# Tuning a nanobody loop against an SH3b domain-containing protein

The target is an SH3b domain-containing protein from Rotaria, or possibly one domain of it. The binder is a nanobody, and every contact discussed in detail below comes from its longest loop, CDR3. Both the structures and the shifts in binding described here are the output of a computational model, not laboratory observations.

The site poses a mixed chemical problem. The target offers greasy or aromatic surface at A16, I28, V29 and Y31, a small glycine at G15, polar groups at N17, T24 and S30, a positive charge at R19, and at Y76 a ring that also carries a hydroxyl. A binder has to cover the greasy parts without leaving the polar ones unsatisfied.

Residues are numbered sequentially along each chain as shown, not by an antibody scheme.

Target sequence: MATYAKAGTVYCSGGANVRSCSSTSCSIVSYVVAGNSYPSDCYVIGSSVTIGGSTKATWYRLNLKAGGKGYVSAHYCSGNVGKC

Starting nanobody sequence: DVQLVESGGGLVNPGGSLRLSCAASGRTFSKATMGWFRQAPGKEREFVVAITSKGKTTDAVSLEGRFTISRDNAKNTVYLQINSLRPEDTAVYYCASAMFDFFENVKLSHEYAYWGQGTLVTVSS

This is the structural model for those sequences.
């Protein structure tokens, strides 16, 4: 039996850039708005992001309205989705 | 497509002043954070000053308030006033625009989506 990543919704407590891949060096393709929720199919471990002494390497992969995928740092969003 | 074009750079004497302009085309910035960065020869790009859509500003503490940002949303233009110029201010100055309005992390260059080609300011020594 195949196991698939758990899709879900992520909530973003802060505004943030959405990137083409899971790193701050990747191009910016969209953004999320503080207080909004977004569909996500999975998360990955990508580049580390340190804010206020807290370091996180989790990036949520979002399903973009225009199609395709985007990545947002777990510093700004959280959700119960599986690892890609 | 978005273009940012800086102008107003040139050669100035120490103690002088300059005003740089950044004109935007292809997109309005009225709801996005704008910033100025600079890069001196052989050095990394550094943050100078930023302004939110509501006019809230942040400047680099090391620049001692000599750098003032303003925006004219009707003209889709951002300005940098540089006072009391010193030889160490010699650099290429870059205008940058975010995709959205933010105040935290304004000093992080990778948070800005669009960049101009830069304008050179040279302060004689």
């Amino acid at each position: 039996m195949a196991t698939y990543a758990k899709a879900g919704t992520v909530y973003c407590s802060g505004g943030a850039n959405v990137r083409s891949c899971s790193s701050t060096s990747c191009s910016i393709v969209s953004y999320v708005v503080a207080g909004n929720s977004y569909p996500s199919d999975c998360y990955v471990i990508g580049s580390s992001v340190t804010i206020g002494g807290s370091t996180k390497a989790t990036w949520y992969r979002l399903n973009l309205k225009a199609g395709g995928k985007g990545y947002v740092s777990a510093h700004y969003c959280s959700g119960n989705v599986g690892k890609c | 497509d978005v273009q940012l074009v800086e102008s107003g750079g040139g050669l100035v004497n120490p103690g002088g002043s300059l005003r740089l302009s950044c004109a935007a085309s292809g997109r309005t910035f009225s709801k996005a954070t704008m910033g100025w960065f600079r890069q001196a020869p052989g050095k990394e790009r550094e943050f100078v000053v930023a302004i939110t859509s509501k006019g809230k500003t942040t400047d680099a503490v090391s620049l001692e308030g000599r750098f003032t940002i303003s925006r004219d949303n009707a003209k889709n233009t951002v300005y940098l006033q540089i006072n009391s110029l010193r030889p160490e201010d010699t650099a290429v100055y870059y205008c940058a625009s975010a995709m959205f309005d933010f105040f935290e992390n304004v000093k992080l260059s990778h948070e800005y989506a669009y960049w101009g080609q830069g304008t050179l300011v040279t302060v004689s020594s």

In the starting model, the binder's M99 lies against target residues I28, V29, S30 and Y31, while F100 covers G15, A16, N17 and Y31. N105 hydrogen-bonds to Y76. H110 touches T24, and its backbone hydrogen-bonds to R19. E111 does the most polar work: its backbone and side chain both hydrogen-bond to N17, and its acid forms a salt bridge with R19. A113 rests on I28.

Each design below changes the parent, meaning the best design so far. The headings name the replacements, so try to guess each result before reading on.

## H110→Y with E111→T

This design makes two neighboring replacements, H110→Y and E111→T, and it ranks far worse than the parent, which stays in place. Y110 keeps its predecessor's contacts with the target's T24 and R19. T111 keeps only the backbone hydrogen bond to N17, losing the side-chain bond and the salt bridge with R19. Nearby, F100 moves off G15 and A16 toward V33, and the binder's F102 covers the vacated pair. Threonine is short and uncharged, which probably explains the lost polar contacts, but the two replacements cannot be judged separately.

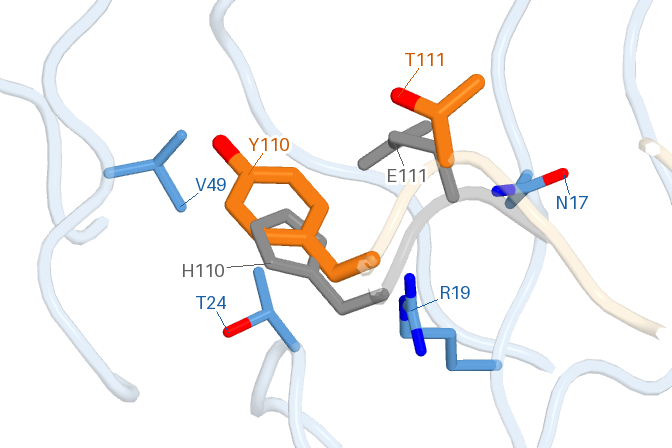
Close-up of H110→Y and E111→T, with the old side chains in gray, the new ones in orange and target residues N17, R19, T24 and V49 in blue. These views use one predicted model apiece and draw its polar contacts as dashes; some don't hold up in repeat predictions, and the text doesn't count them.

## E111→D with A113→P

Here E111→D shortens the acid by one carbon and A113→P puts a proline beside I28. The pair is computed to be strongly unfavorable, and the parent is kept. The model reaches no trustworthy placement for this loop, so the new contacts cannot be read. Aspartate keeps the negative charge but has less reach, and proline restricts the backbone. Either could plausibly contribute, and this design alone does not say which.

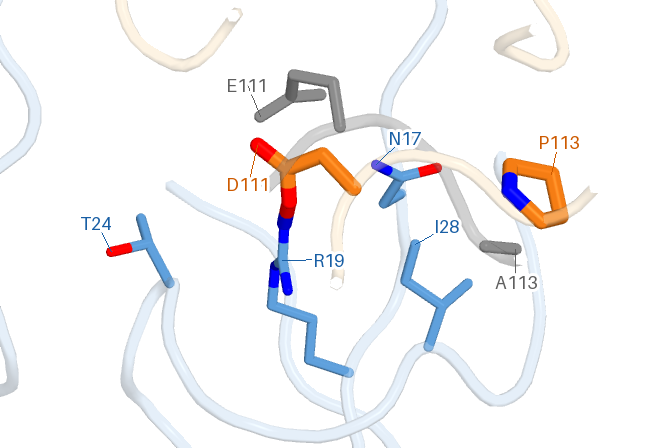
Close-up of E111→D and A113→P near target residues N17, R19, T24 and I28.

## M99→G

The single replacement M99→G removes the whole side chain, and predicted affinity falls sharply. The parent does not change. M99 covers four target residues, I28, V29, S30 and Y31; G99 keeps only a marginal contact with Y31. The binder's R27, outside CDR3, gains a hydrogen bond to Y31, but that does not rescue the design. The likely reason is simple: glycine has no side chain with which to cover a greasy surface.

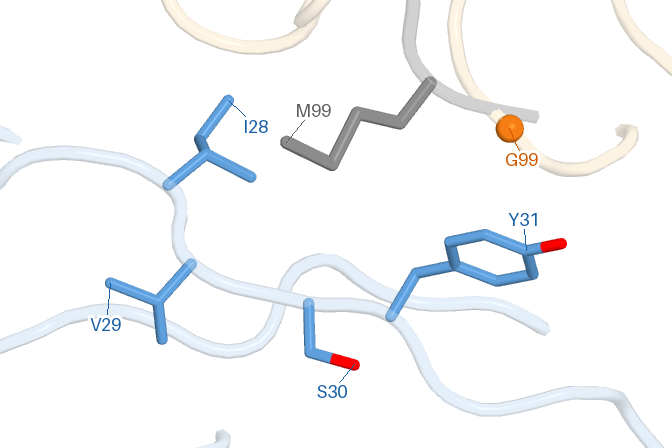
Close-up of M99→G beside target residues I28, V29, S30 and Y31.

## F100→H

F100→H exchanges one aromatic ring for a smaller, more polar one. The design ranks worse, so the parent carries on. H100 still touches the target's G15, A16 and Y31 but gives up N17. Most of the contact survives, so the loss is perhaps better explained by the ring's polarity, which suits this largely nonpolar pocket less well than phenylalanine does.

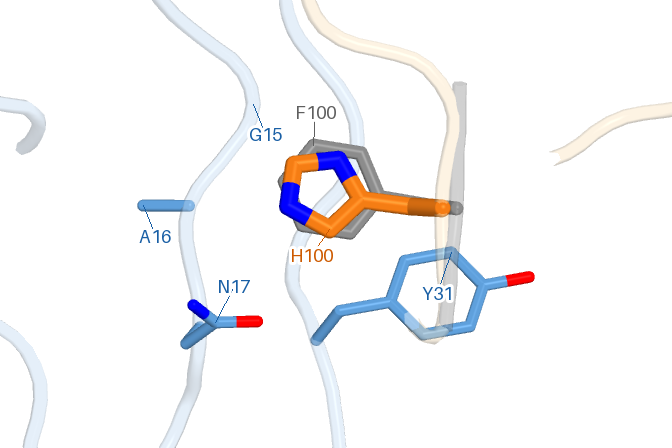
Close-up of F100→H with target residues G15, A16, N17 and Y31.

## F100→D with A113→Y

This design combines F100→D, an acid in place of the ring, with A113→Y, a large aromatic in place of a methyl group. It is expected to be a much weaker binder, and the parent remains. No reliable arrangement emerges for either new residue. A charged, ringless side chain is a poor substitute for phenylalanine against G15, A16 and Y31, which may account for much of the fall, though the contribution of Y113 is not isolated.

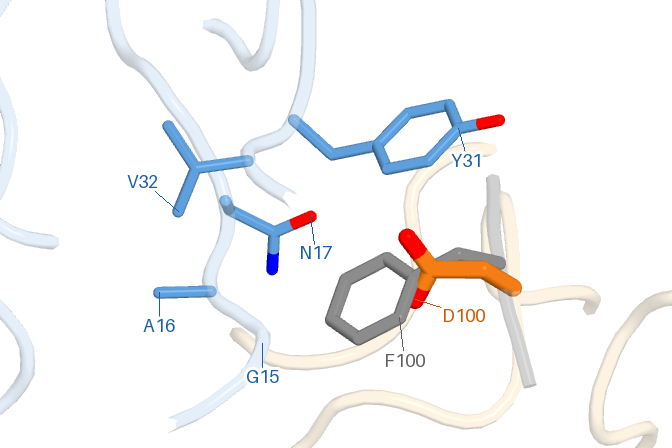
Close-up of F100→D, laid onto the earlier design's pose, with target residues G15, A16, N17, Y31 and V32.

## M99→Y

M99→Y brings a larger, partly polar aromatic to the I28–Y31 stretch, and the design ranks worse than the parent, which is retained. On contacts alone this is surprising. Y99 touches all four of the target residues that M99 did, and its side chain adds a hydrogen bond to the backbone of V29. Meanwhile the binder's E111 trades its salt bridge with R19 for a hydrogen bond to Y76. The contacts do not clearly explain the result; the added bulk and polarity may cost more than the new bond returns.

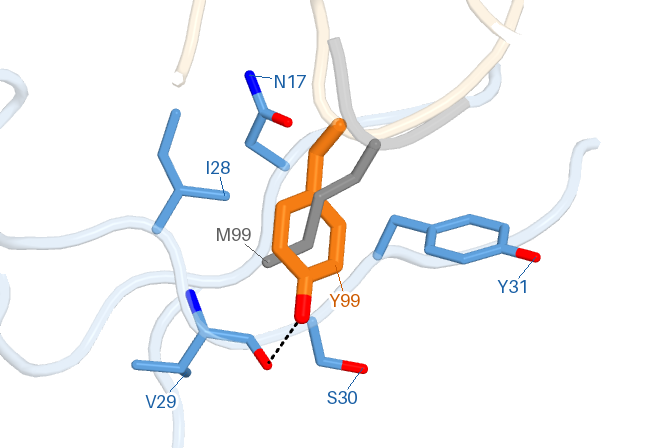
Close-up of M99→Y with target residues N17, I28, V29, S30 and Y31.

## M99→I with N105→R

M99→I swaps a flexible greasy chain for a branched one, and N105→R introduces a long positive one. Together they leave predicted affinity essentially unchanged, so the parent is not replaced. I99 keeps I28, S30 and Y31 but loses V29. R105 still hydrogen-bonds to the target's Y76, now also lies against it, and reaches the backbone of G15. E111 loses its salt bridge with R19. Gains and losses may be offsetting one another, but the pair cannot be split.

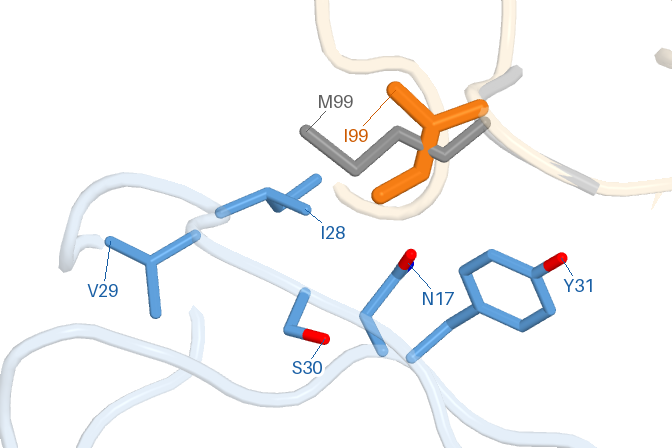
Close-up of M99→I with target residues N17, I28, V29, S30 and Y31.

## F100→K

F100→K replaces the ring with a long, positively charged chain, and is computed to be highly unfavorable. The parent holds. The model gives no dependable position for K100, so its contacts are unknown. What is lost is clear enough: F100 covers G15, A16, N17 and Y31 with a nonpolar ring. A charged amine is probably a poor match for that surface.

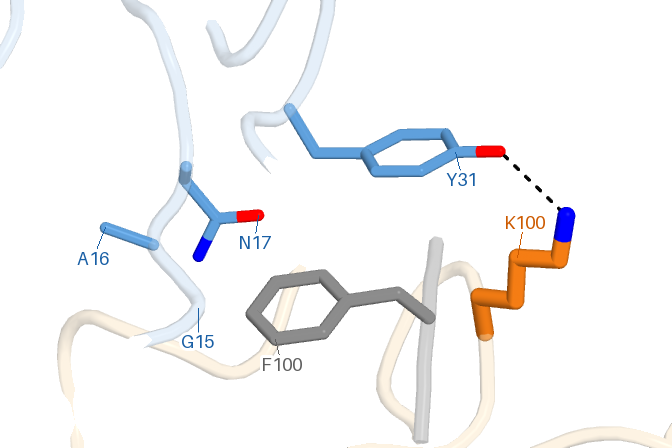
Close-up of F100→K with target residues G15, A16, N17 and Y31.

## A113→P

A113→P appears here on its own, and the design ranks worse; the parent is unchanged. P113 still rests on the target's I28, just as A113 does, so the contacts offer no explanation. Proline's rigid ring may hold the loop in a less suitable shape. The drop is smaller than when the same proline came with E111→D, which hints that the shorter acid also did harm there.

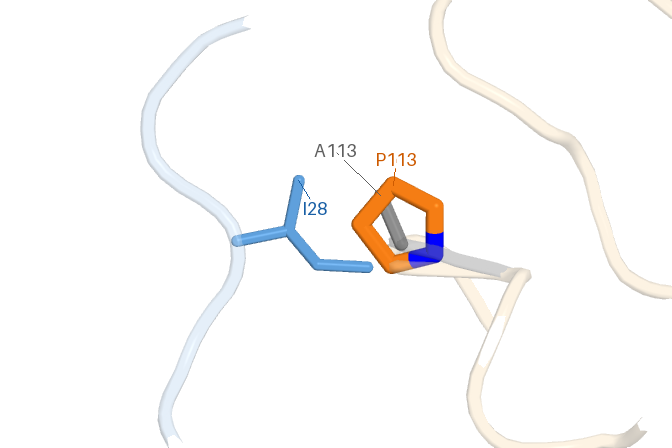
Close-up of A113→P beside target residue I28.

## F100→V

F100→V keeps the position greasy but removes the ring. Predicted affinity falls a long way, and the parent stays. V100 touches only G15 and Y31, leaving A16 and N17 uncovered. Elsewhere, M99 loses V29 and A113 loses I28, while N105 gains contact with Y76. Valine is probably just too small to fill the space that phenylalanine occupies.

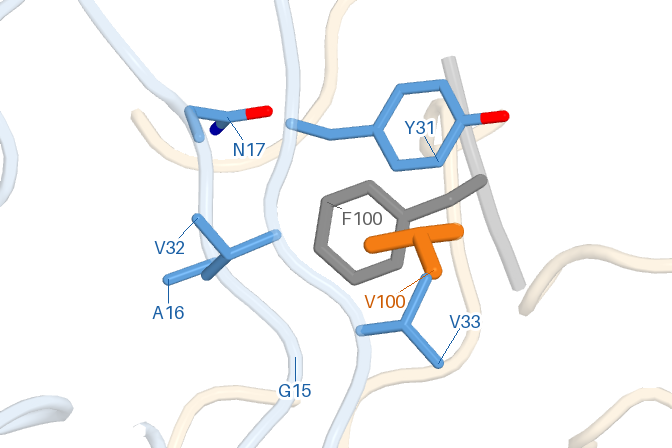
Close-up of F100→V with target residues G15, A16, N17, Y31, V32 and V33.

## H110→L

H110→L exchanges a polar ring for a greasy chain, and the design ranks far worse, leaving the parent as it was. L110 keeps the backbone hydrogen bond to the target's R19, as a side-chain change can allow, but no longer touches T24. Losing one contact seems a small cause for so large a drop. Histidine's polarity may matter in this polar corner in ways the contacts do not show.

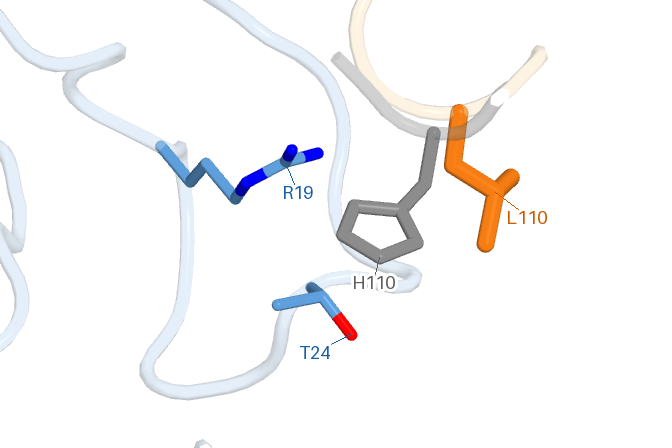
Close-up of H110→L with target residues R19 and T24.

## E111→N

E111→N removes the negative charge and shortens the side chain. It is expected to be a weaker binder, and the parent is kept. N111 holds on to the backbone hydrogen bond to the target's N17, but the side-chain bond to N17 and the salt bridge with R19 both disappear. Asparagine is polar, yet it is probably too short to make up for what glutamate reached.

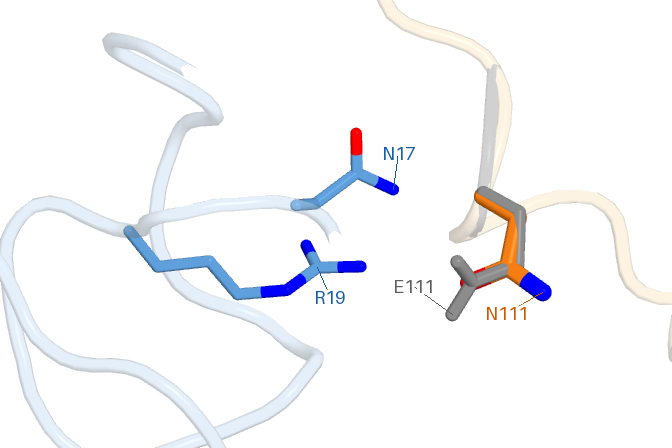
Close-up of E111→N with target residues N17 and R19.

## E111→R

E111→R reverses the charge at the same position. The design ranks better and becomes the new parent. The salt bridge with the target's R19 is gone, as is the side-chain bond to N17, though the backbone bond to N17 remains. In exchange, R111's side chain hydrogen-bonds to the backbone of G15 and to Y76, and lies against Y76.

The loop adjusts too. L108 now touches I51, and H110 adds a backbone hydrogen bond to N17, while M99 loses V29, F100 loses N17 and A113 loses I28. The gain plausibly comes from arginine's length, which lets it reach Y76.

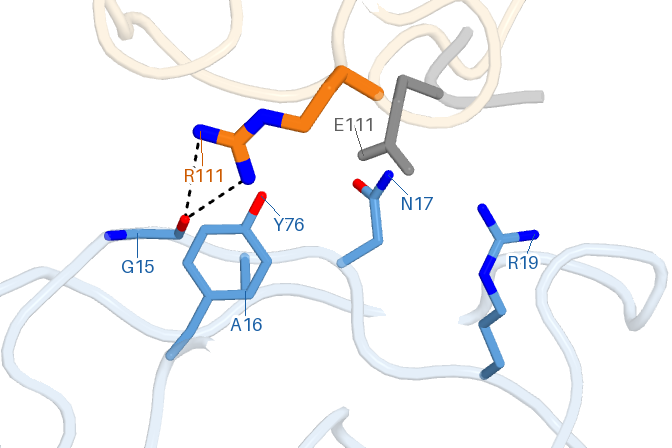
Close-up of E111→R with target residues G15, A16, N17, R19 and Y76.

## E104→D with Y112→E

Built on the R111 parent, this design pairs E104→D with Y112→E. Predicted affinity falls steeply, and the R111 parent is retained. Neither original residue does much at the interface: E104 just grazes the target's G14, and Y112 makes only marginal contact with N17 and I28. The new loop has no reliable placement, so the contacts cannot explain the size of the loss. Putting a charge where an aromatic ring sat may disturb the loop itself, but the pair is not separated.

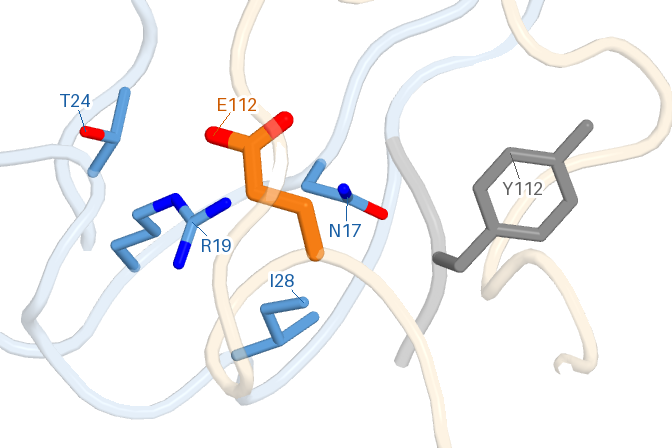
Close-up of Y112→E, laid onto the earlier design's pose, with target residues N17, R19, T24 and I28.

## M99→L with R111→L

M99→L and R111→L place leucines at two contact positions. The design is predicted to bind more strongly than its parent and replaces it. L99 touches only Y31, where M99 also reached I28 and S30. L111 gives up every hydrogen bond R111 made, including the backbone one to N17, and instead covers A16 and Y76. H110 gains a side-chain hydrogen bond to Y76 as N105 loses its own.

Fewer polar contacts but a better rank suggests that greasy cover over A16 and Y76 suits this spot. How much each leucine contributes is unknown.

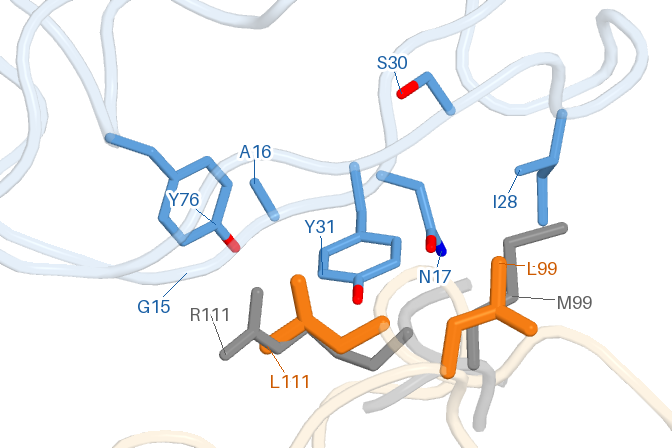
Close-up of M99→L and R111→L with target residues G15, A16, N17, I28, S30, Y31 and Y76.

## L99→W with H110→L

L99→W adds a very large aromatic, and H110→L returns in the new parent. The design is computed to be far less favorable, so the L99/L111 parent stands. No trustworthy pose is available for either residue. H110 now has more to lose than before: backbone hydrogen bonds to N17 and R19, contact with T24 and Y76, and a side-chain bond to Y76. Leucine cannot make that last bond, a likely part of the problem, while the effect of W99 remains unresolved.

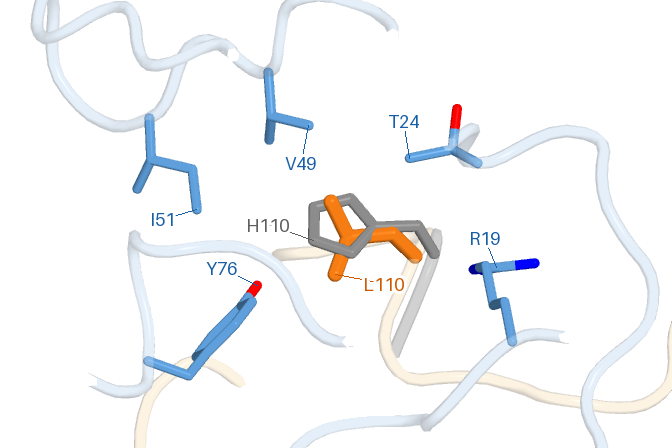
Close-up of H110→L with target residues R19, T24, V49, I51 and Y76.

## F100→V in the L99/L111 parent

F100→V is the same replacement as before in a changed setting, and again it ranks far worse. The parent is unaltered. F100 covers G15, A16 and Y31 here, but V100 has no confidently modelled position. The earlier inference still fits: valine is too small and lacks the ring.

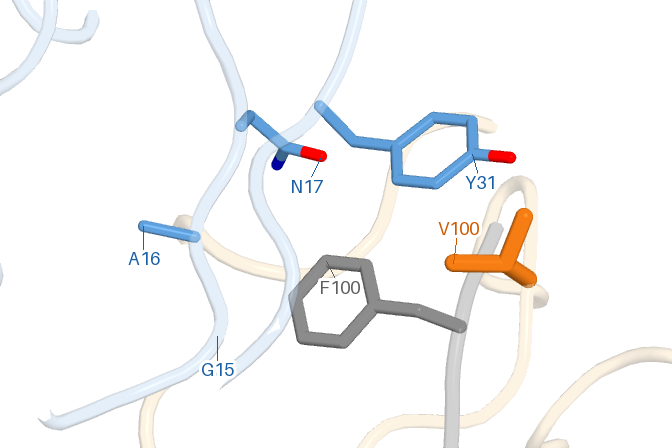
Close-up of F100→V with target residues G15, A16, N17 and Y31.

## F100→M

F100→M offers a greasy chain longer than valine, but the design is expected to be a much weaker binder, and the parent persists. M100 keeps Y31 and picks up V33, but leaves G15 and A16, which the binder's F102 then covers. Greasiness and length therefore do not seem to be enough; the flat aromatic ring itself probably matters.

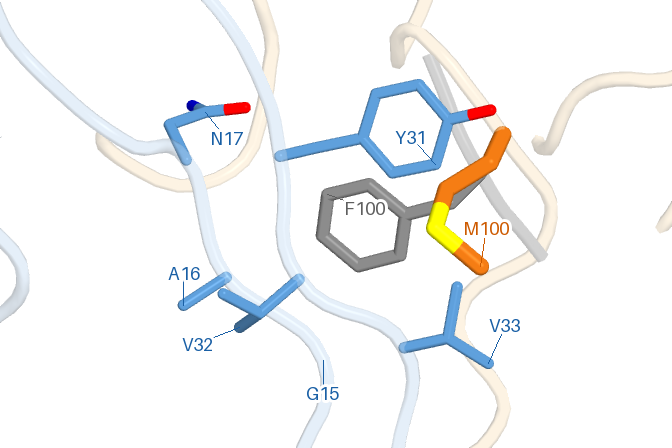
Close-up of F100→M with target residues G15, A16, N17, Y31, V32 and V33.

## F100→Y

F100→Y keeps the ring and adds a hydroxyl. Even so, predicted affinity drops heavily, and the parent is kept. Y100 still covers G15, A16 and Y31, and its side chain gains hydrogen bonds to the backbones of G15 and A16. By contacts alone it should do well, so they do not explain the result. One possibility is that the added polar group is unwelcome in a mostly nonpolar setting.

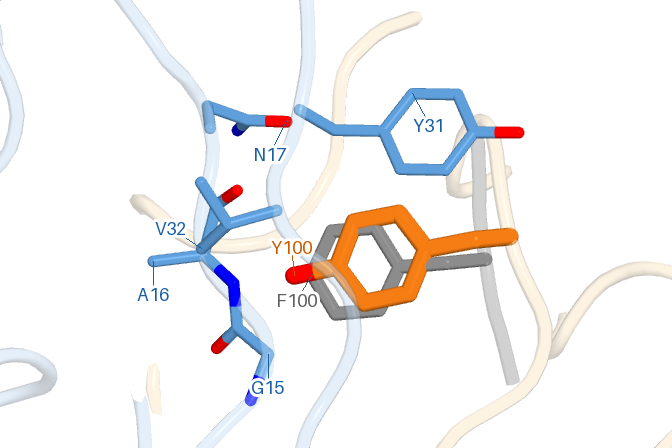
Close-up of F100→Y with target residues G15, A16, N17, Y31 and V32.

## The best design

The best-ranked design carries two net changes from the start, M99→L and E111→L, the latter reached by way of arginine. It is predicted to bind better than the starting nanobody, and its interface is modelled with confidence.

Final nanobody sequence: DVQLVESGGGLVNPGGSLRLSCAASGRTFSKATMGWFRQAPGKEREFVVAITSKGKTTDAVSLEGRFTISRDNAKNTVYLQINSLRPEDTAVYYCASALFDFFENVKLSHLYAYWGQGTLVTVSS

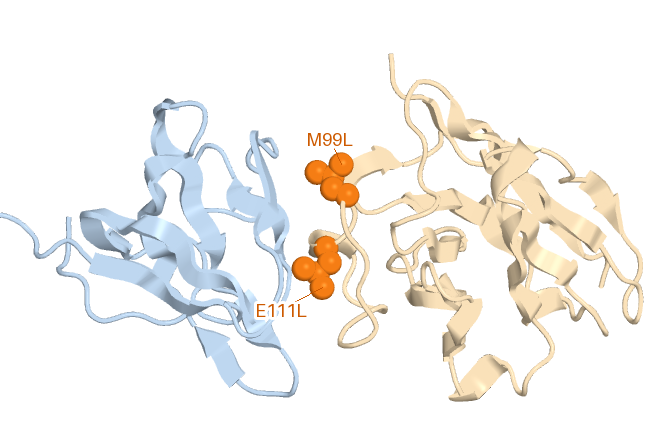
The whole final complex, with the target in pale blue, the binder in pale orange and the side chains that differ from the start as orange spheres.

## What this target wants from a binder

The predictions favor a CDR3 that covers the target's greasy patches closely and keeps polar groups for a few places.

Position 100 is the most demanding. It sits over G15, A16 and Y31, and phenylalanine outranks everything tried there. Histidine costs less than the others; valine, methionine, lysine and tyrosine all cost a great deal, as does aspartate in a paired design. The predictions favor an aromatic ring without added polarity or charge.

Position 99 faces Y31 and wants a medium-sized greasy side chain. Glycine is far too little, and tyrosine is somewhat worse than methionine. Isoleucine and leucine appear in designs that hold level or improve, but always with a partner, as does tryptophan in a design that fails badly.

Position 111 rewards reach toward Y76. Arginine improves on glutamate, and leucine, tested alongside L99, does better still, so the salt bridge to R19 appears dispensable. Shorter polar residues look poor: asparagine is worse alone, and threonine and aspartate appear only in failing pairs.

Position 110 favors histidine, which meets T24 and, in the final design, hydrogen-bonds to Y76. Leucine is strongly disfavored there, while tyrosine was tried only with a partner. At position 113, alanine is preferred to proline. Positions 104 and 112 touch little, yet changing both together is costly, so they are best left alone.

The broader lesson is that counting hydrogen bonds can mislead. At this site, the model favors a greasy side chain of the right size and shape over a polar one that merely adds bonds. Whether any of these designs truly binds remains to be tested.